# Antibody Fv designs against a DUF7660 domain-containing protein

Target, a DUF7660 domain-containing protein from a Chitinophagaceae bacterium: MQFPDTNNINSRESFIEFIELLHADLNQNKEKWENSTLETFLETLAQYAKDIQGYYDYSTPGINADTPSWKVFADMLIGASVYE

Starting Fv, numbered sequentially along each chain: VH: DVQLQESGPSLVKPSQTLSLTCSVTGDSISSYYWSWIRKFPGNRLEYMGYVFYNDNTIYNPSLKSRISITRDTSKNQYYLDLNSVTTEDTATYYCANYNGRYWGQGTLVTVSA VL: DIVLTQSPATLSVTPGNSVSLSCRASQSVGYRLHWYQQKSHESPRLLIKARGERMSGIPSRFSGSGSGTDFTLSINSVETEDFGMYFCQQNKPFLITFGGGTKLEIK

Computed backbone of the complex, before any changes:
């Protein structure tokens, strides 16, 4: 499953579509998710949310994780699937 | 099954660009992220960087001015370009998937006049 | 950068004996530390992933323990196929680093 470019996740509707794709990816590719249970996913989501500014600083300078947006929330969810 | 294979020159002259290809079979490089790692003489490993499904990259800061990692999803390949090499860049170069479960066999690149 | 310091650099052991390899992180990585084995002329092989989880196909004599900054790879009853290099690795948060490695060799 190919995840969408999160720069295009800028509305409630596009975020809903993203969540549906994320759910389908879990169902189809569970073995690729390092955090595939609710317990591990939520634990990692909290940790990735703490760390995500570092990801932006290295990959896309100029994004401020403290400015809430549909993109930042989607990036946190994708990261939580595999962050370990 | 997932397989990764490095290809490229084994000898590069100083000041030139080292260019390597990782060919991936059994999985699509369109998802997650894909990495380059190298091992120096003396067995020290260095994580060079990786490219994400959306073409975002993260590079080791020590290489940031010289490194480029790109991909061609239609060929299911991703690439390493390392500019302005010196003899200190002599190493075995590996490609690997995002969680380190699949590695290429490695290719020795020697930088020598 | 998170620096991973492995000790000892070289560990000589007679097969059948047990050993412990140390990895210390310069700042906490939680449970997110991984161990790799690399034998001569081979690619690295992931042994233990985050939370001390042993990978499929890895013998039960290998185990990982620790959290925060201090981590241990234990090998109970070393076998001759276990000799080689062992590396720890961390992924937090964005810049992946390896330890300097421990060489396990026959005494």
């Amino acid at each position: 499953m190919q995840f969408p470019d999160t720069n295009n996740i800028n509305s409630r509707e596009s975020f809903i579509e993203f969540i549906e794709l994320l759910h389908a990816d879990l169902n189809q590719n569970k073995e690729k998710w390092e955090n595939s249970t609710l317990e591990t996913f939520l634990e990692t989501l909290a940790q990735y949310a703490k760390d995500i500014q570092g990801y932006y600083d290295y990959s896309t300078p100029g994004i401020n994780a403290d400015t809430p947006s549909w993109k930042v929330f989607a990036d946190m969810l994708i990261g939580a699937s595999v962050y370990e | 099954d997932v397989q990764l294979q490095e290809s490229g020159p084994s000898l590069v002259k100083p000041s030139q660009t080292l260019s390597l290809t990782c060919s991936v079979t059994g999985d699509s490089i369109s998802s997650y992220y894909w990495s380059w790692i190298r091992k120096f003489p003396g067995n020290r490993l260095e994580y060079m960087g990786y490219v994400f499904y959306n073409d975002n990259t993260i590079y080791n800061p020590s290489l940031k001015s010289r490194i480029s990692i790109t991909r061609d999803t239609s060929k299911n390949q991703y690439y390493l370009d390392l500019n302005s090499v010196t003899t200190e860049d002599t190493a075995t170069y590996y490609c690997a998937n995002y969680n380190g479960r699949y590695w290429g066999q490695g290719t020795l690149v020697t930088v020598s006049a | 950068d998170i620096v991973l310091t492995q000790s000892p650099a070289t560990l000589s052991v007679t097969p059948g004996n047990s050993v412990s390899l140390s990895c210390r992180a310069s700042q906490s990585v939680g449970y997110r530390l991984h161990w790799y084995q690399q034998k001569s002329h081979e690619s690295p092989r992931l042994l233990i992933k985050a939370r001390g989880e042993r990978m499929s196909g890895i013998p039960s004599r290998f185990s990982g323990s620790g959290s925060g900054t201090d981590f241990t790879l234990s090998i109970n009853s070393v076998e001759t196929e276990d000799f080689g290099m062992y590396f720890c690795q961390q992924n937090k948060p964005f810049l992946i680093t390896f330890g300097g490695g421990t060489k396990l060799e026959i005494k």

All structures and outcomes here were computed predictions, and none was confirmed by experiment.

## The heavy-chain loops and their light-chain neighbors

Design 1 made the heavy-chain changes Y32F, Y33F and Y98K, and predicted affinity declined from the reference, the starting Fv. Heavy-chain Y98 had hydrogen-bonded to the backbone of target K32 and lain against target K32 and V82, whereas lysine only grazed K32, perhaps repelled by its like charge. Heavy-chain F32 lacked the hydroxyl that had bonded to target D25, although heavy-chain F33 made firmer contact with target V82.

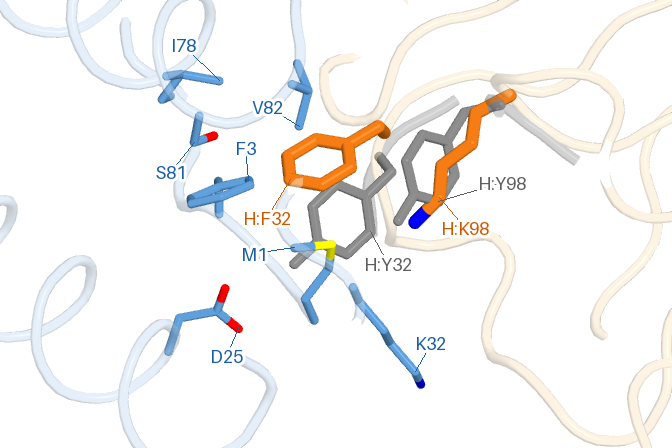
Heavy-chain Y32F and Y98K beside target D25, K32 and V82, with old side chains gray, new ones orange and target residues blue. In every panel, a dashed line is a polar contact in that particular model; the discussion ignores those that don't recur across predictions.

Design 2 combined heavy-chain S31F and N99Y with light-chain R51Y, and the predicted consequence was greatly weakened binding. The original residues had made polar links to the target's M1 backbone, E34 and E43, respectively. The variant could not be placed reliably, so it is only an inference that aromatic bulk suited these polar sites poorly.

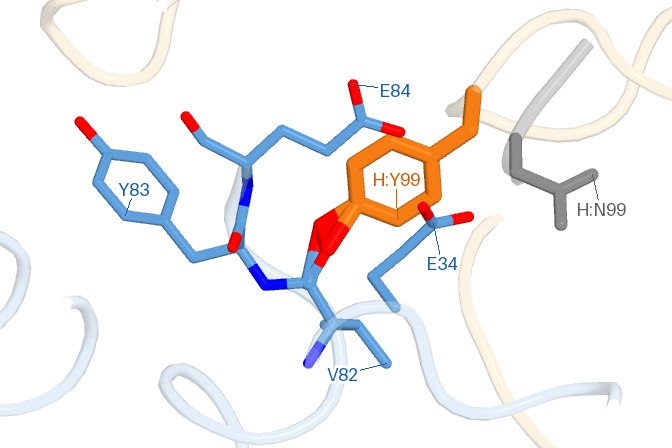
Heavy-chain N99Y with target E34, V82, Y83 and E84.

Design 3, carrying heavy-chain T57N, I58M and R101K with light-chain R32K, was predicted to perform far worse against the target than the reference. Heavy-chain K101 kept the charge of arginine but lost its salt bridge to target E34, and heavy-chain M58 lost contact with target S59. Light-chain K32 newly reached target Q47 and Y83, apparently too little to compensate.

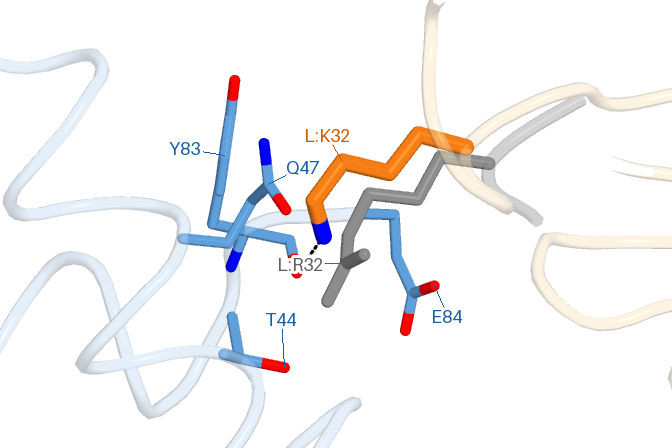
Light-chain R32K with target Q47, Y83 and E84.

Design 4 modified the heavy chain through F52I, Y53W and R101H, and computed affinity fell. The larger ring of heavy-chain W53 extended to target P4, D5 and T6, and heavy-chain I52 still met target Y55. However, heavy-chain H101 offered target E34 a hydrogen bond in place of a salt bridge, and heavy-chain Y98 lost its bond to the target K32 backbone and its contact with V82. Those losses may have outweighed the added surface.

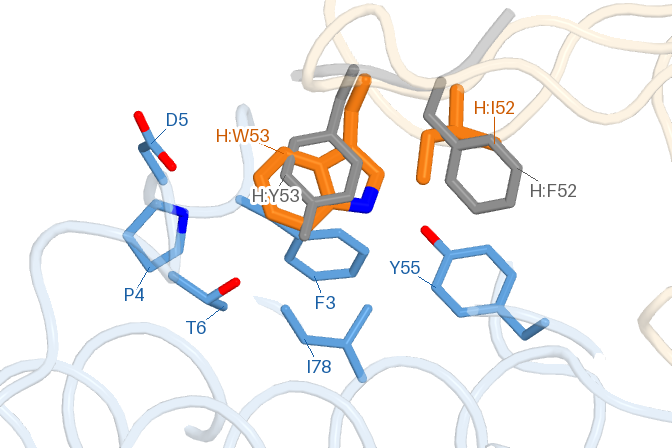
Heavy-chain Y53W and F52I with target F3, P4, D5, T6, Y55 and I78.

When heavy-chain S30T, Y32F and N56D were modeled in design 5, the complex was stabilized, and this became the reference. Heavy-chain residue 32 left target F3, D25 and K32 to settle among the helical residues Y48, I78, G79 and V82, a largely nonpolar patch that plausibly suited a ring without a hydroxyl. Heavy-chain T30 formed a backbone-to-backbone hydrogen bond with target F3, and heavy-chain D56 kept the bond to target Y55. Y32F had also been in design 1 without reaching this seat, so any benefit seemed to depend on the accompanying changes.

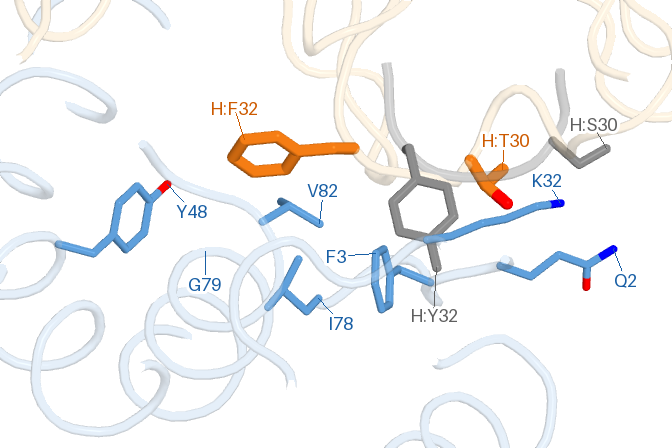
Heavy-chain Y32F and S30T with target F3, Y48, I78, G79 and V82.

## Light-chain CDR3, heavy-chain CDR1 and nearby loops

Design 6 introduced heavy-chain F32H and N54Y with light-chain P93Y and F94Y, and predicted affinity declined steeply from the reference. No dependable binding geometry emerged. Possible causes included a polar histidine in the nonpolar patch and the removal of heavy-chain N54, which had hydrogen-bonded to target T6 and Y55.

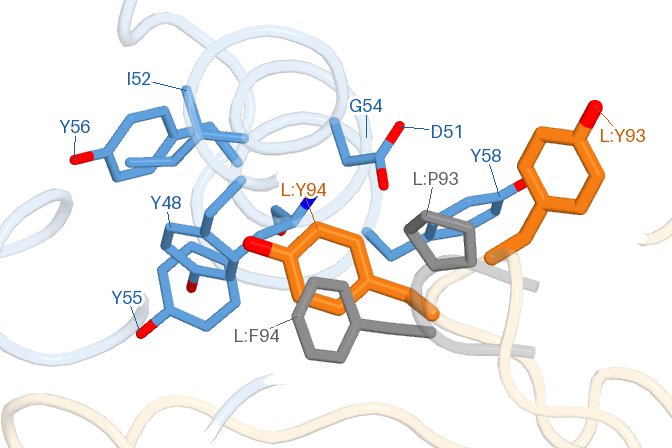
Light-chain F94Y and P93Y, laid onto the earlier design's pose, with target Y48, D51, Y55 and Y58.

Design 7 paired heavy-chain G100Y with light-chain F94W, and the predicted consequence was strengthened binding, making it the reference. Light-chain W94 kept the contacts with target Y48, G54, Y55 and Y83, added Y58, and hydrogen-bonded to the D51 backbone, as an indole can and a phenyl ring cannot. Salt bridges formed from heavy-chain R101 to target E84 and from light-chain R32 to target D51, while that from light-chain R51 to target E43 disappeared. Heavy-chain Y100 had no lasting target contact, so tryptophan was the likelier contributor, though it was not tested alone.

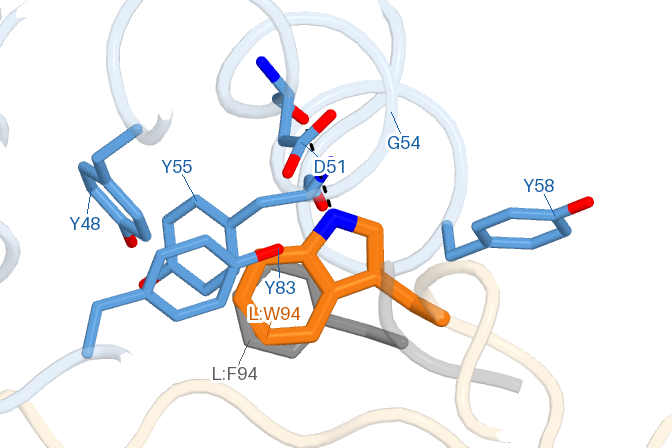
Light-chain F94W with target Y48, D51, G54, Y55, Y58 and Y83.

Design 8, with heavy-chain D27N, T30F and F32Y plus light-chain L95E, was predicted to perform far worse than the reference. Neutral heavy-chain N27 gave up the salt bridge to target K32 and the bond to the M1 backbone, and heavy-chain F30 lost the backbone pairing with target F3. Heavy-chain Y32 bonded to target Y48 but left G79 and Y83. This loosening of heavy-chain CDR1 probably outweighed gains such as a hydrogen bond from light-chain E95 to target Y58.

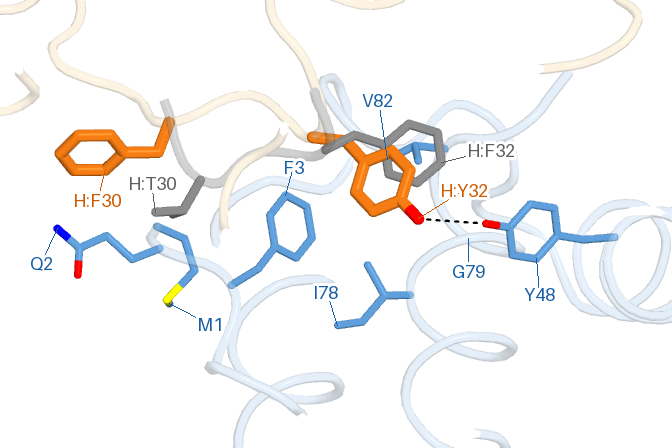
Heavy-chain F32Y and T30F with target M1, F3, Y48, I78 and V82.

Design 9 altered the Fv through heavy-chain Y33F and light-chain Y31N, and expected affinity fell. Neither tyrosine had held the target consistently, and their replacements only brushed target V82 and E43, respectively. The Fv shifted, breaking the hydrogen bonds from heavy-chain G26 to target K32 and from heavy-chain D27 to target M1. The local contacts did not explain that shift.

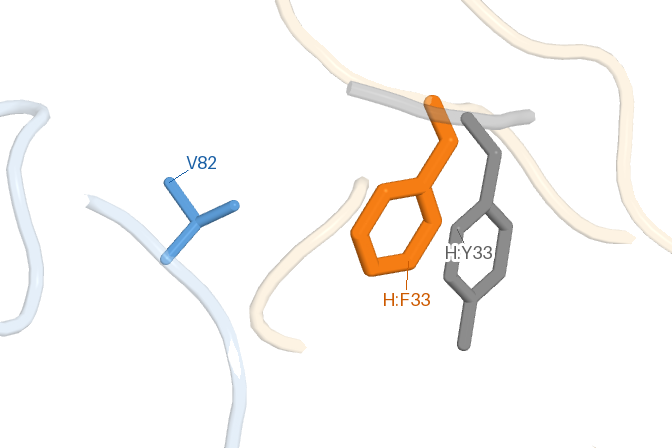
Heavy-chain Y33F with target V82.

When heavy-chain F32W and light-chain P93D and W94F were modeled in design 10, the complex was destabilized. Light-chain F94 lost the bond to the target D51 backbone, and both it and heavy-chain W32 lost touch with target Y83. Light-chain D93 no longer rested on target D51 as proline had, possibly through charge repulsion. The salt bridges gained in design 7 also vanished.

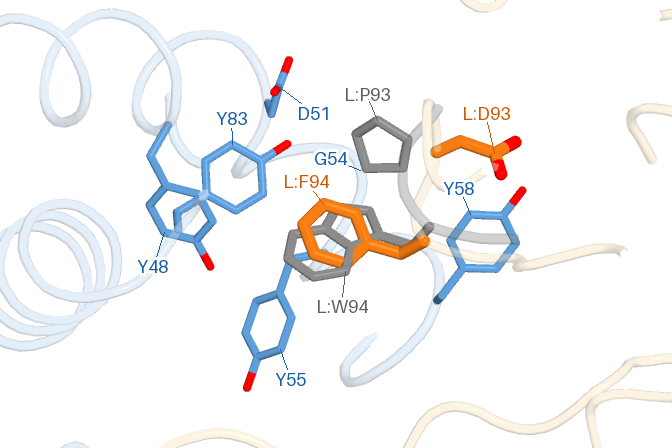
Light-chain W94F and P93D with target D51, Y55, Y58 and Y83.

## Heavy-chain CDR2, CDR3 and the interface rim

Design 11 made the heavy-chain changes F32T and D56Y, and predicted affinity declined sharply from the reference. The complex was too uncertain to show new contacts. Threonine was probably too small to cover the patch around target I78, and tyrosine may have crowded the site where heavy-chain D56 had bonded to target Y55.

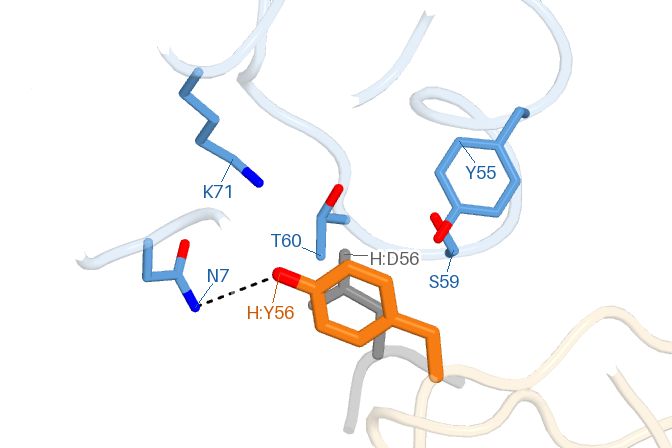
Heavy-chain D56Y with target Y55, S59, T60 and K71.

Design 12 brought together heavy-chain S31M, I58T and R101S, and the predicted consequence was much weaker binding. The Fv found no trustworthy placement. Serine could not replace the salt bridges from heavy-chain R101 to target E34 and E84, and threonine presumably offered target Y55 and Y58 less nonpolar surface than isoleucine had.

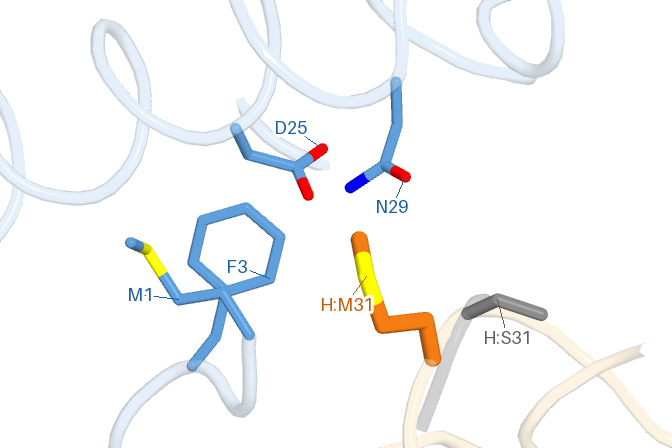
Heavy-chain S31M with target M1, F3, D25 and N29.

Design 13, bearing heavy-chain G26S and N99F with light-chain K49G, was predicted to perform far worse than the reference. Removing the framework lysine abolished its salt bridge to target E34, and heavy-chain S26 lost the backbone hydrogen bond that glycine had made to target K32. Heavy-chain F99 lay against target Y83 and E84, but the Fv moved, and heavy-chain D27 lost its polar links to target M1 and K32.

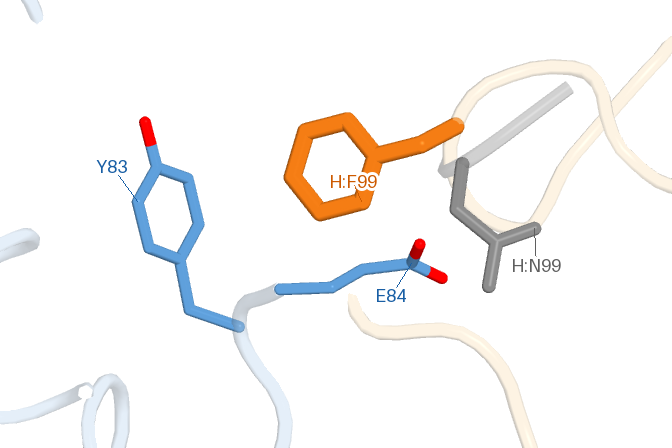
Heavy-chain N99F with target Y83 and E84, the old binder laid onto the new pose.

Design 14 modified the Fv through heavy-chain Y33F and light-chain V29I, G30E and L95I, and computed affinity rose, making it the reference. Of these residues only light-chain I95 steadily touched the target, resting on Y58 as leucine had, and the salt bridge from heavy-chain R101 to target E84 was lost. The contacts did not explain the gain. Since heavy-chain Y33F had also appeared in designs 1 and 9, its own effect remained unresolved.

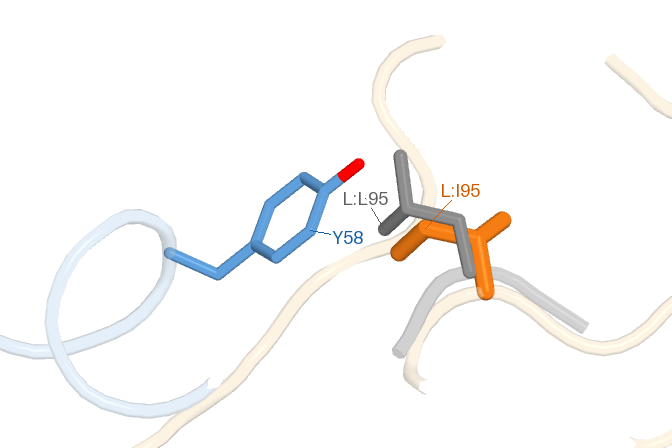
Light-chain L95I with target Y58.

When heavy-chain G26N, S31D and I58L were modeled in design 15, the complex was strongly destabilized. Heavy-chain D31 traded contact with target M1 for a salt bridge to target K32, but heavy-chain N26 lost the backbone bond to that lysine, and heavy-chain D27 lost its bond to target M1. Heavy-chain L58 no longer reached target S59. The new charge pair may have come at the expense of the loop's overall fit.

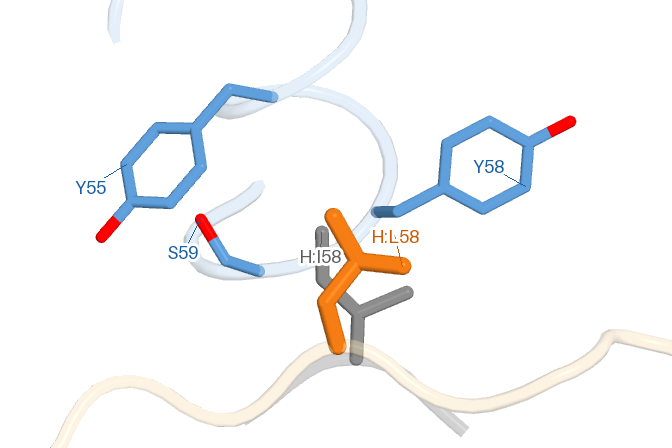
Heavy-chain I58L with target Y55, Y58 and S59.

## The whole interface

Design 14 was the best overall, with a confidently modeled interface and far better predicted binding than the start. It carried heavy-chain S30T, Y32F, Y33F, N56D and G100Y, and light-chain V29I, G30E, F94W and L95I.

Final Fv: VH: DVQLQESGPSLVKPSQTLSLTCSVTGDSITSFFWSWIRKFPGNRLEYMGYVFYNDDTIYNPSLKSRISITRDTSKNQYYLDLNSVTTEDTATYYCANYNYRYWGQGTLVTVSA VL: DIVLTQSPATLSVTPGNSVSLSCRASQSIEYRLHWYQQKSHESPRLLIKARGERMSGIPSRFSGSGSGTDFTLSINSVETEDFGMYFCQQNKPWIITFGGGTKLEIK

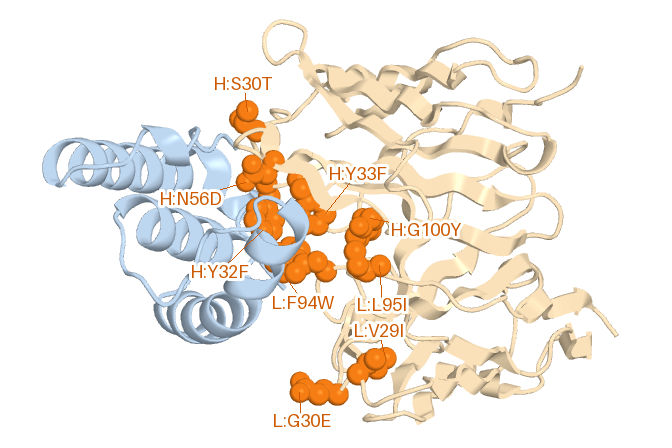
The final complex, with the target pale blue, the binder pale orange and side chains that differ from the start as orange spheres.

The predictions favored aromatic anchors on the target's helices: phenylalanine at heavy-chain 32 against target Y48, I78, G79, V82 and Y83, and tryptophan at light-chain 94, bonded to the target D51 backbone. Around target Y55, they favored short hydrogen-bonding residues at heavy-chain 54 and 56 and isoleucine at heavy-chain 58. Heavy-chain G26, D27 and T30 held the target's N-terminus and K32, largely through backbone bonds, with heavy-chain Y98 alongside. Positive charge was favored at light-chain 32 and 49, facing target D51 and E34, as was keeping heavy-chain R101.

The predictions disfavored designs that replaced heavy-chain G26, I58 or R101, put aromatic rings at heavy-chain 30, 31, 54, 56 or 99, or gained side-chain contacts while loosening heavy-chain CDR1. Because every design combined changes, these preferences for individual positions remained inferences.